Fitting a minibinder to a putative anti-sigma regulatory factor

The surface covered by the binder was made up mainly of the target's N-terminal strand and the helix that follows it. The target was a putative anti-sigma regulatory factor, a serine/threonine protein kinase from Desulfovibrionaceae, and its sequence here may be just one domain. All structures and shifts in binding below were computed, not measured.

Target sequence: MLEFRLETLATAPAACRLAKAAVAILADSLADCEIVHDFDLALTEACANAVRHAYRPGAPGTLQIVLRLFPEEAVEALVIDHGQGPPEDFGSAPPPGPGEEGGRGLIIIERLMDRMRLVRENGTTILSIGKNVGPGHWIAGRSSTC

Starting binder, 70 residues: MRYLEALRRAGVRPVRERRSVEYDDETGIRRETLEAHIAILDPERGDITRIKFIYTTIDDEARRRRRRRR

In silico complex, binder last:
């Protein structure tokens, strides 16, 4: 098992860069571009949700991605914030307007992943997502023959 | 380390790094930790995004050596 912990400020540009950094690690580890793209979409949406819902504008806290690689078995990711948590109308469609995807982001993530769990404890919100990644979908490292 | 190189290829450059290795001879567990601070320039905003990166591996090398001994 390999674990990567990435942390930045919960602003829209920083969160985007955090997700891209996590995806870069996956792109170096996985041979399957579709799985990498699924995580790119899922992590980008998860980080955007955290930025929108965790902190008040102008007072962002931290946003963290924990990426766990289980070679030939699975990829797990945690998106962690210490903000106010998900809104009470979570799962309801927001009023119409620009960027109407806010309430539907978790549905997209759930369709892309094999597992999704949202937990809130002691002021910490953790979105856990995972996908089974079997043998043959992993880069065997950069060997001198490849 | 190859994972920092993958980040570098994605336009992410480490500013500072610190390595530590912890080995417990009694349990045979080896833990390696790499902490890096990464700065990304946002060309559109002119801002710098700072990412704290921590990489951890856990290896049970001593148990593998014990199983090989006769």
């Amino acid at each position: 098992m390999l674990e990567f912990r990435l942390e930045t400020l919960a602003t829209a540009p920083a969160a985007c860069r955090l997700a891209k950094a996590a995806v870069a690690i996956l792109a170096d580890s996985l041979a399957d571009c579709e799985i990498v793209h699924d995580f790119d979409l899922a992590l980008t949406e998860a980080c955007a949700n955290a930025v929108r819902h965790a902190y008040r504008p102008g007072a962002p806290g931290t946003l963290q991605i924990v990426l766990r690689l289980f070679p030939e078995e699975a990829v797990e990711a945690l998106v962690i914030d210490h903000g106010q948590g998900p809104p009470e109308d979570f799962g309801s469609a927001p009023p119409p307007g620009p960027g109407e995807e806010g309430g539907r982001g978790l549905i997209i993530i759930e369709r892309l992943m094999d597992r999704m769990r949202l937990v809130r404890e002691n002021g910490t919100t953790i979105l856990s997502i995972g996908k089974n990644v079997g043998p043959g979908h992993w880069i065997a490292g950069r060997s001198s023959t490849c | 380390m190859r994972y920092l190189e993958a980040l570098r290829r994605a336009g992410v450059r480490p500013v500072r790094e610190r390595r530590s290795v912890e080995y417990d001879d009694e349990t045979g567990i080896r833990r390696e930790t790499l902490e890096a601070h990464i700065a990304i320039l946002d060309p559109e905003r002119g801002d710098i995004t700072r990412i704290k990166f921590i990489y951890t591996t856990i290896d049970d090398e001593a148990r593998r050596r014990r199983r090989r001994r006769r």

Each trial was made on, and compared with, the best design up to that point, called the working design. Changes always refer to binder residues.

Trial 1. R2->P altered the binder's first helix. The starting design had no reliable placement on the target, so R2 had no known partner. The change was predicted to impair binding and was dropped. The variant could not be placed either, leaving no contacts to explain the result, although proline does remove both a positive charge and a backbone hydrogen-bond donor.

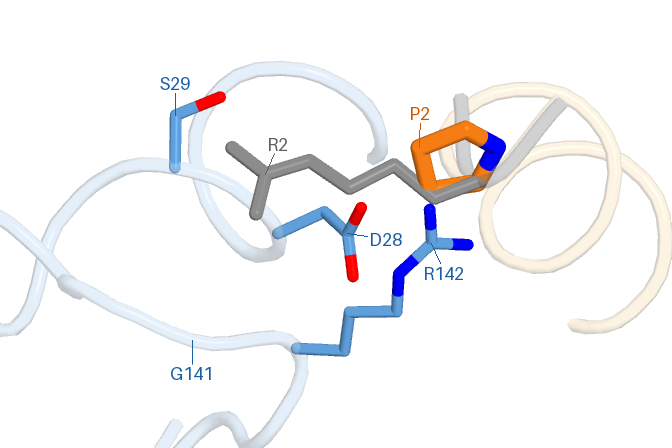
R2->P near target D28 and S29, with the old side chain in gray, the new one in orange and the target's residues in blue. Here and below, any dashes link polar atoms that lie close in one sampled model; the text counts only contacts that most of the models share.

Trial 2. F53->G removed an aromatic ring from the binder's fourth strand, where no contacts could yet be assigned. This variant was predicted to bind more weakly and was discarded. Its position on the target remained uncertain. Glycine offers no side chain to bury and tends to loosen strands, and either effect may have mattered.

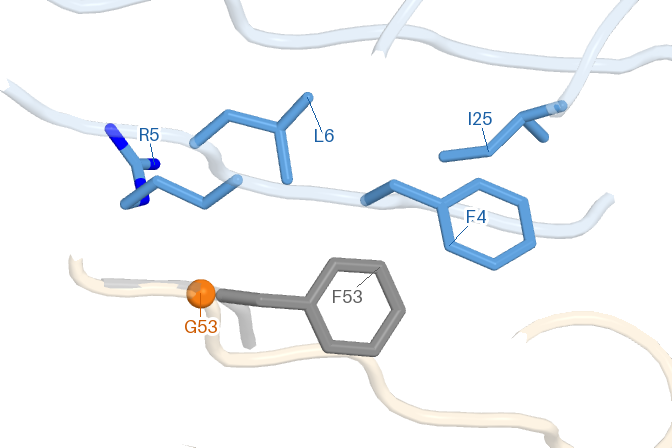
F53->G with target F4, R5, L6 and I25.

Trial 3. I58->V shortened another residue of the fourth strand, also without an established partner, by one carbon. Predicted binding was essentially unchanged, and I58 stayed. The complex was still poorly defined, so little could be learned from exchanging two similar, strand-friendly side chains.

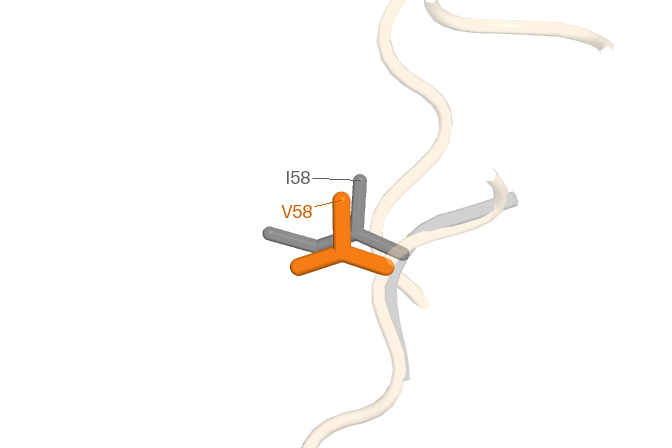
I58->V, with no target residue near enough to draw.

Trial 4. R2->P/I54->T/T57->A combined the helix proline with two smaller side chains in the fourth strand. None of the original residues had dependable contacts. Predicted binding stayed about level, and the set was not adopted. With the binder still unplaced, nothing showed why proline fared differently in this company than alone.

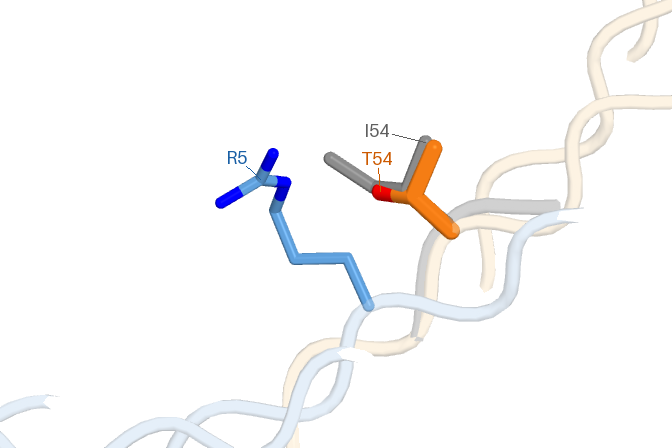
I54->T beside target R5.

Trial 5. V15->L/I38->L/T56->I changed the first, third and fourth strands, at positions with no assignable contacts. The set was predicted to improve binding and became the working design.  The binder now had a defined place on the target. I56 hydrogen-bonded backbone to backbone with target E3, while neither leucine touched the target consistently. Isoleucine suits strands and may have helped the two proteins pair edge to edge, but the leucines could have acted through the binder's fold, so no single change could be credited.

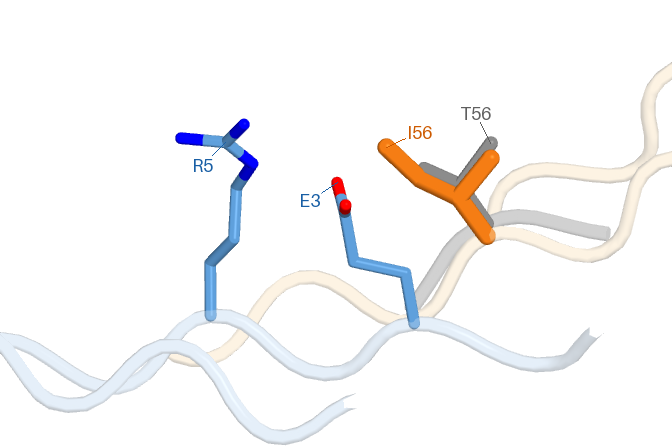
T56->I with target E3 and R5.

Trial 6. L7->M/D47->L/Y55->W touched three parts of the interface. Binder L7 had rested against target A21 and I25, D47 had formed a salt bridge with target R17, and Y55 had lain against target L2 and F4. Together the changes were predicted to destabilize the complex, and they were set aside. The binder's placement became unreliable again. Losing the salt bridge was one plausible cause, but the more flexible methionine or the larger tryptophan could also have been responsible.

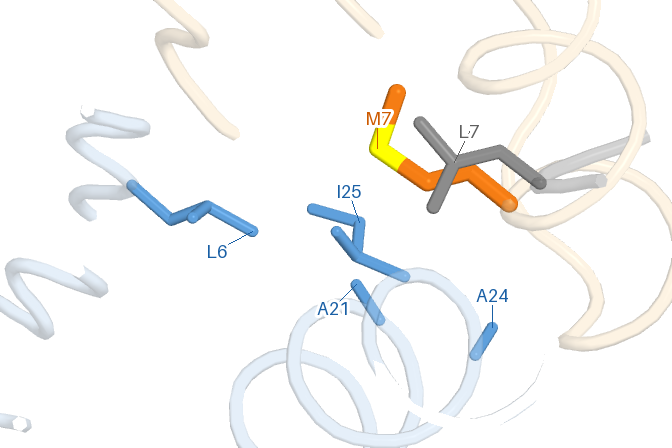
L7->M among target L6, A21, A24 and I25.

Trial 7. G28->E added an acidic side chain to the binder's third strand, where glycine had made no lasting contact with the target. Predicted binding hardly moved, so the working design kept G28. The glutamate found no steady partner either, which probably explained the indifference.

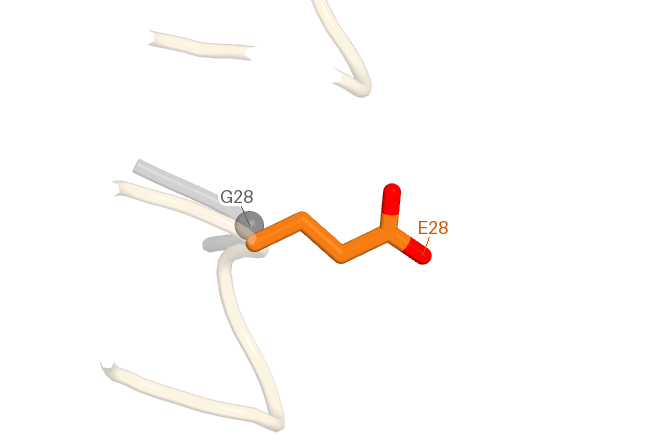
G28->E, shown without target residues because none lay close enough.

Trial 8. K52->Q removed a positive charge from the fourth strand, at a residue whose backbone had hydrogen-bonded to that of target E7. Predicted binding was sharply reduced, and K52 was retained. The variant had no well-defined position on the target. Glutamine can make the same backbone bond, so that contact did not explain the loss. Lysine may have supplied a longer-range attraction to the acidic E7.

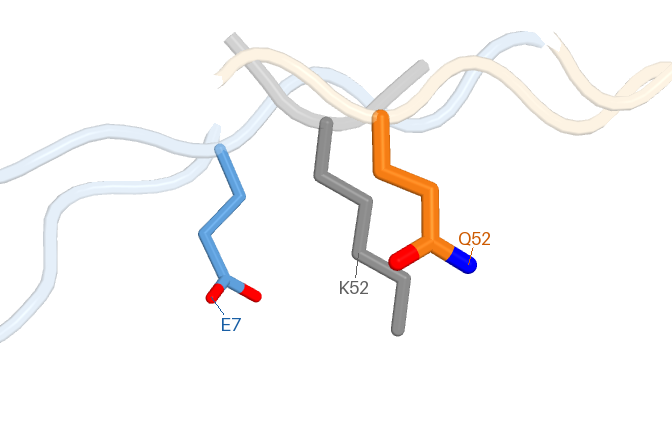
K52->Q next to target E7.

Trial 9. Y3->S/I40->V/D42->E changed the first helix and third strand. Binder Y3 had nestled against target L2, F4 and I25. I40 and D42 had both leaned on target R17, with D42 also forming a salt bridge to it. The combination was predicted to diminish binding and was rejected. No dependable complex emerged. Serine could hardly cover the hydrophobic patch as tyrosine had, though an altered fit around R17 may have contributed too.

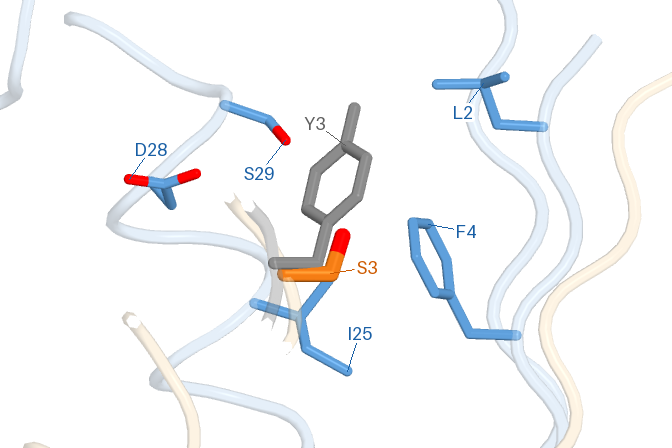
Y3->S facing target L2, F4, I25, D28 and S29.

Trial 10. R9->E reversed a charge in the first helix, where arginine had only grazed target D28. The variant was predicted to bind much more weakly and was not kept. Its docking was uncertain, but repulsion between the new glutamate and D28 was a reasonable inference. Charges act at a distance, so a light contact can understate their importance.

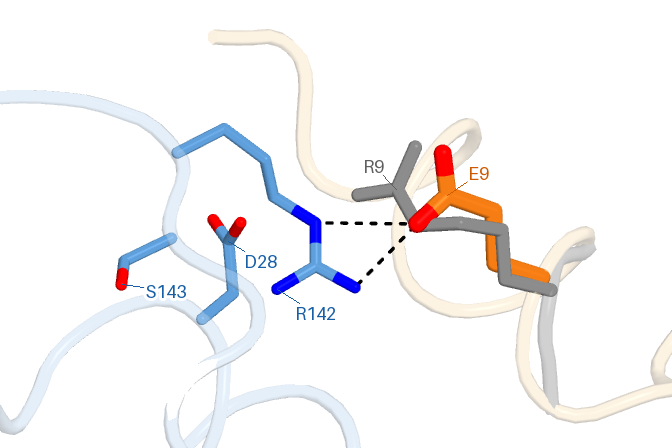
R9->E near target D28, R142 and S143.

Trial 11. I54->L swapped isomers in the fourth strand, where I54 had shared a backbone hydrogen bond with target R5. There was no appreciable difference in predicted binding, and isoleucine remained. Leucine preserved the bond and also settled against R5. The main chain seemed to do the useful work here, with the extra side-chain contact adding little.

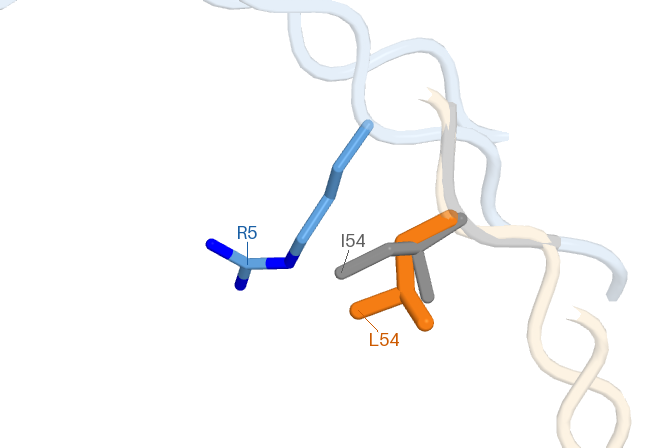
I54->L alongside target R5.

Trial 12. D42->W put a large aromatic residue in the third strand, in place of the aspartate that had sat against target R17 and formed a salt bridge with it. This was predicted to impair binding, and D42 stayed. The binder could no longer be positioned reliably. Tryptophan can stack on arginine, but here it probably could not make up for the lost charge pair, or was too bulky to fit.

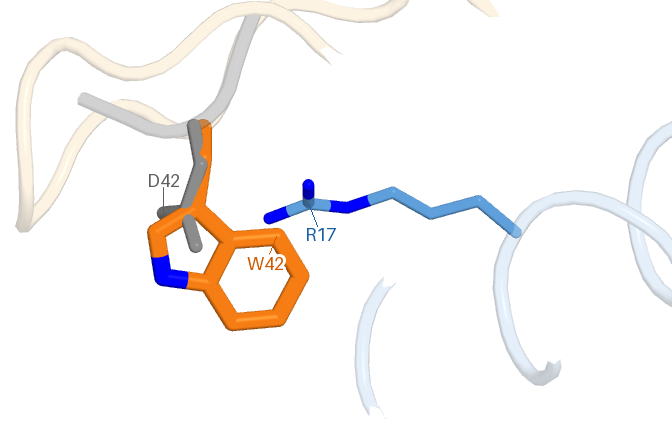
D42->W beside target R17.

Trial 13. F53->Y added a hydroxyl to the ring that had pressed against target F4 and L6. The change was predicted to destabilize the complex severely and was dropped. The variant gave no trustworthy contacts to inspect. A hydroxyl buried among hydrophobic side chains needs both room and a hydrogen-bond partner, and it may have found neither.

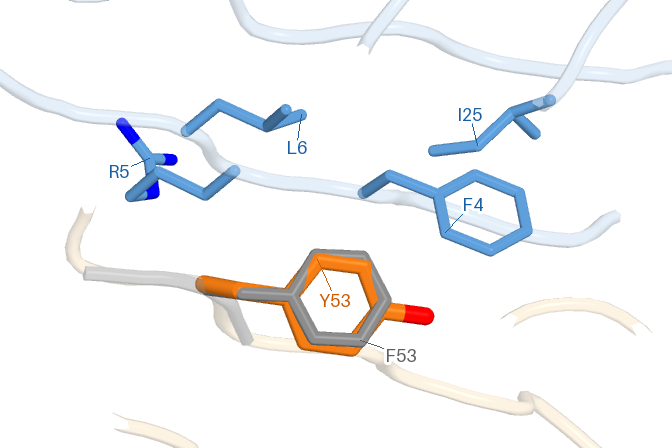
F53->Y among target F4, R5, L6 and I25.

Trial 14. F53->W offered target F4 and L6 a double ring in place of the phenylalanine that had touched them. Predicted binding was reduced, though less drastically than with tyrosine, and F53 was kept. The placement was again doubtful. Taken with the glycine and tyrosine variants, this suggested a snug, nonpolar site that suited a plain phenyl ring.

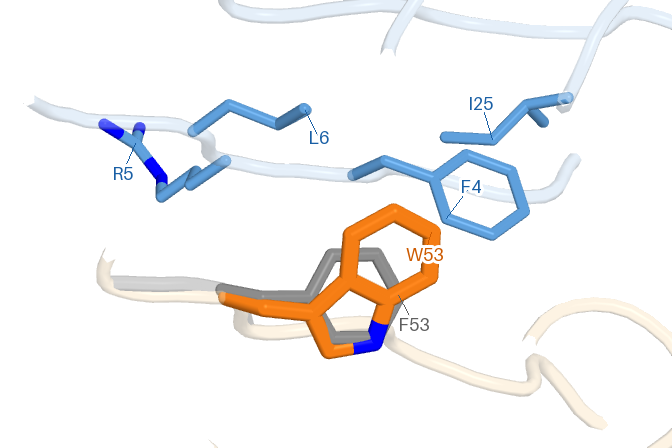
F53->W with target F4, R5, L6 and I25.

Trial 15. R50->Y replaced a charged residue of the fourth strand whose backbone had hydrogen-bonded to target T8. The change was predicted to boost binding and joined the working design. Tyrosine made the same backbone bond and no new contact, so the contacts did not account for the gain. Its preference for strands may have steadied this stretch of the binder.

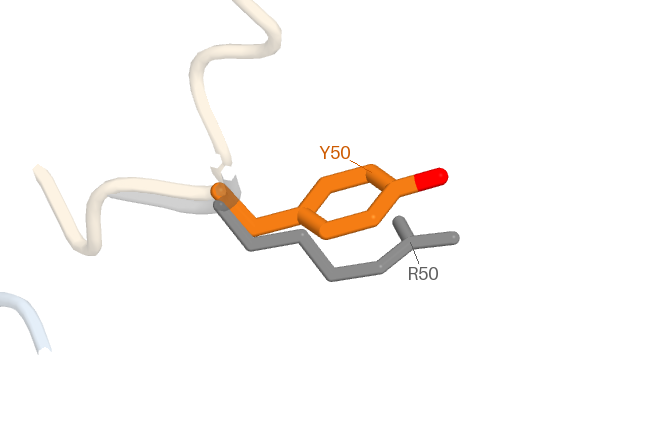
R50->Y, with no target residue within drawing range.

Trial 16. T49->W enlarged a fourth-strand residue that had fitted against target A14 and R17 and hydrogen-bonded to R17. A steep loss of binding was predicted, so the working design kept threonine. The variant lacked a settled position. Tryptophan probably crowded the target's helix, and it also removed threonine's hydrogen-bonding hydroxyl.

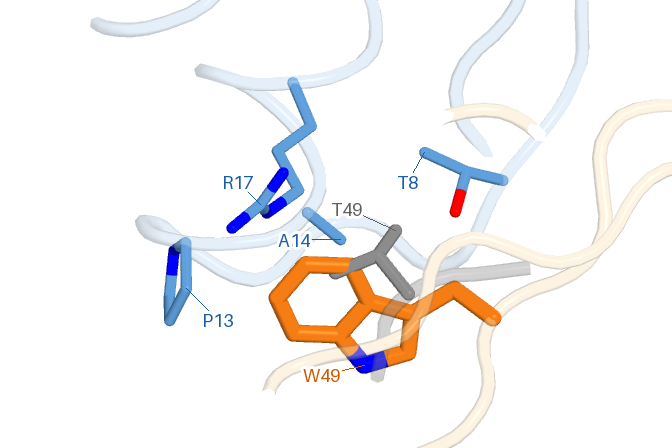
T49->W near target T8, P13, A14 and R17.

Trial 17. Y50->G took the side chain off the residue whose backbone had bonded to target T8. This was predicted to diminish binding greatly, and Y50 stayed. The complex became ill-defined. Glycine still has the backbone groups for that bond, but is far more flexible. The predicted order of tyrosine, then arginine, then glycine matched their tendency to form strands, hinting that this side chain worked by holding the binder in shape.

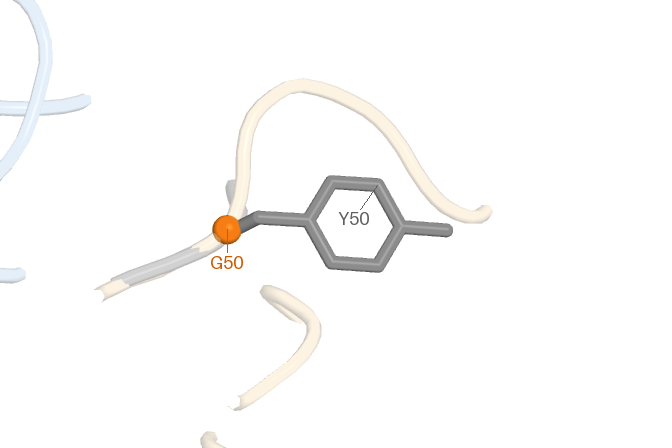
Y50->G, with no target residue close enough to appear.

Trial 18. Y55->Q put a slimmer, polar side chain in the fourth strand, where tyrosine had contacted target L2 and F4. The variant was predicted to bind far more tightly and became the working design. Q55 touched only F4, while binder I58 gained a backbone hydrogen bond with target M1. Removing the ring may have let the two strands close up further along their length. That would also fit the predicted loss for the set containing Y55->W, although tryptophan was never tried alone.

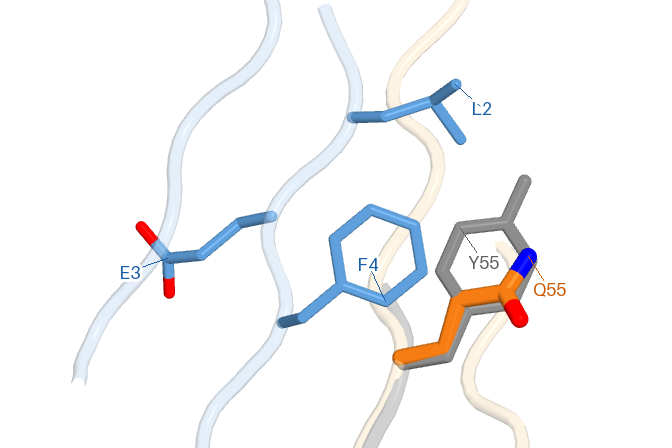
Y55->Q with target L2, E3 and F4.

The best design carried V15->L/I38->L/R50->Y/Y55->Q/T56->I. It was predicted to bind far more tightly than the starting design, and its modelled interface was well defined.

Final binder: MRYLEALRRAGVRPLRERRSVEYDDETGIRRETLEAHLAILDPERGDITYIKFIQITIDDEARRRRRRRR

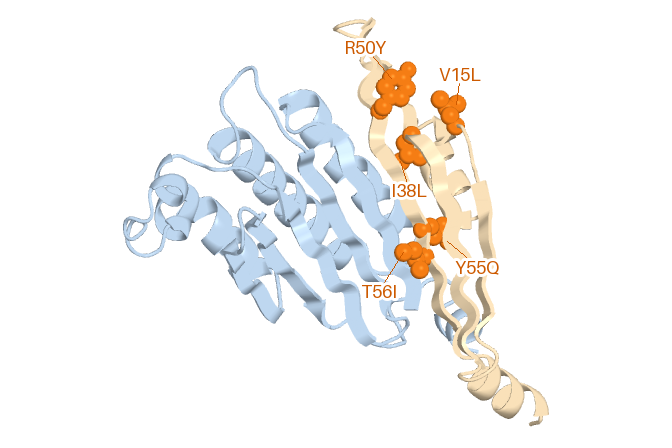
The whole final complex, with the target in pale blue, the binder in pale orange and the side chains that differ from the start as orange spheres.

Above all, the predictions favored a binder strand paired along the target's N-terminal strand. Binder K52, I54, I56 and I58 bonded backbone to backbone with target E7, R5, E3 and M1, respectively, and the backbone of Y50 bonded to target T8. Side chains still mattered along this edge. Tyrosine was preferred at binder position 50 and lysine at 52, while 54 accepted either isoleucine or leucine.

The target's hydrophobic patch appeared to call for a close fit more than for bulk. Binder F53 met target F4 and L6, I51 met L6 and L18, and T57 met L2, while glutamine was favored over tyrosine at binder position 55, beside target F4. From the binder's helix, Y3 covered target L2, F4 and I25, and L7 covered A21 and I25, though neither was changed alone.

Two charged target residues flanked this patch, and the predictions favored opposite charges facing them. Target D28 formed salt bridges with binder R2 and R9. Target R17 formed one with binder D42, with I40 and the compact T49 alongside. The binder changes that the predictions argued against were an acid at 9, tryptophan at 42 or 49, glycine at 50, glutamine at 52, and glycine, tyrosine or tryptophan in place of F53.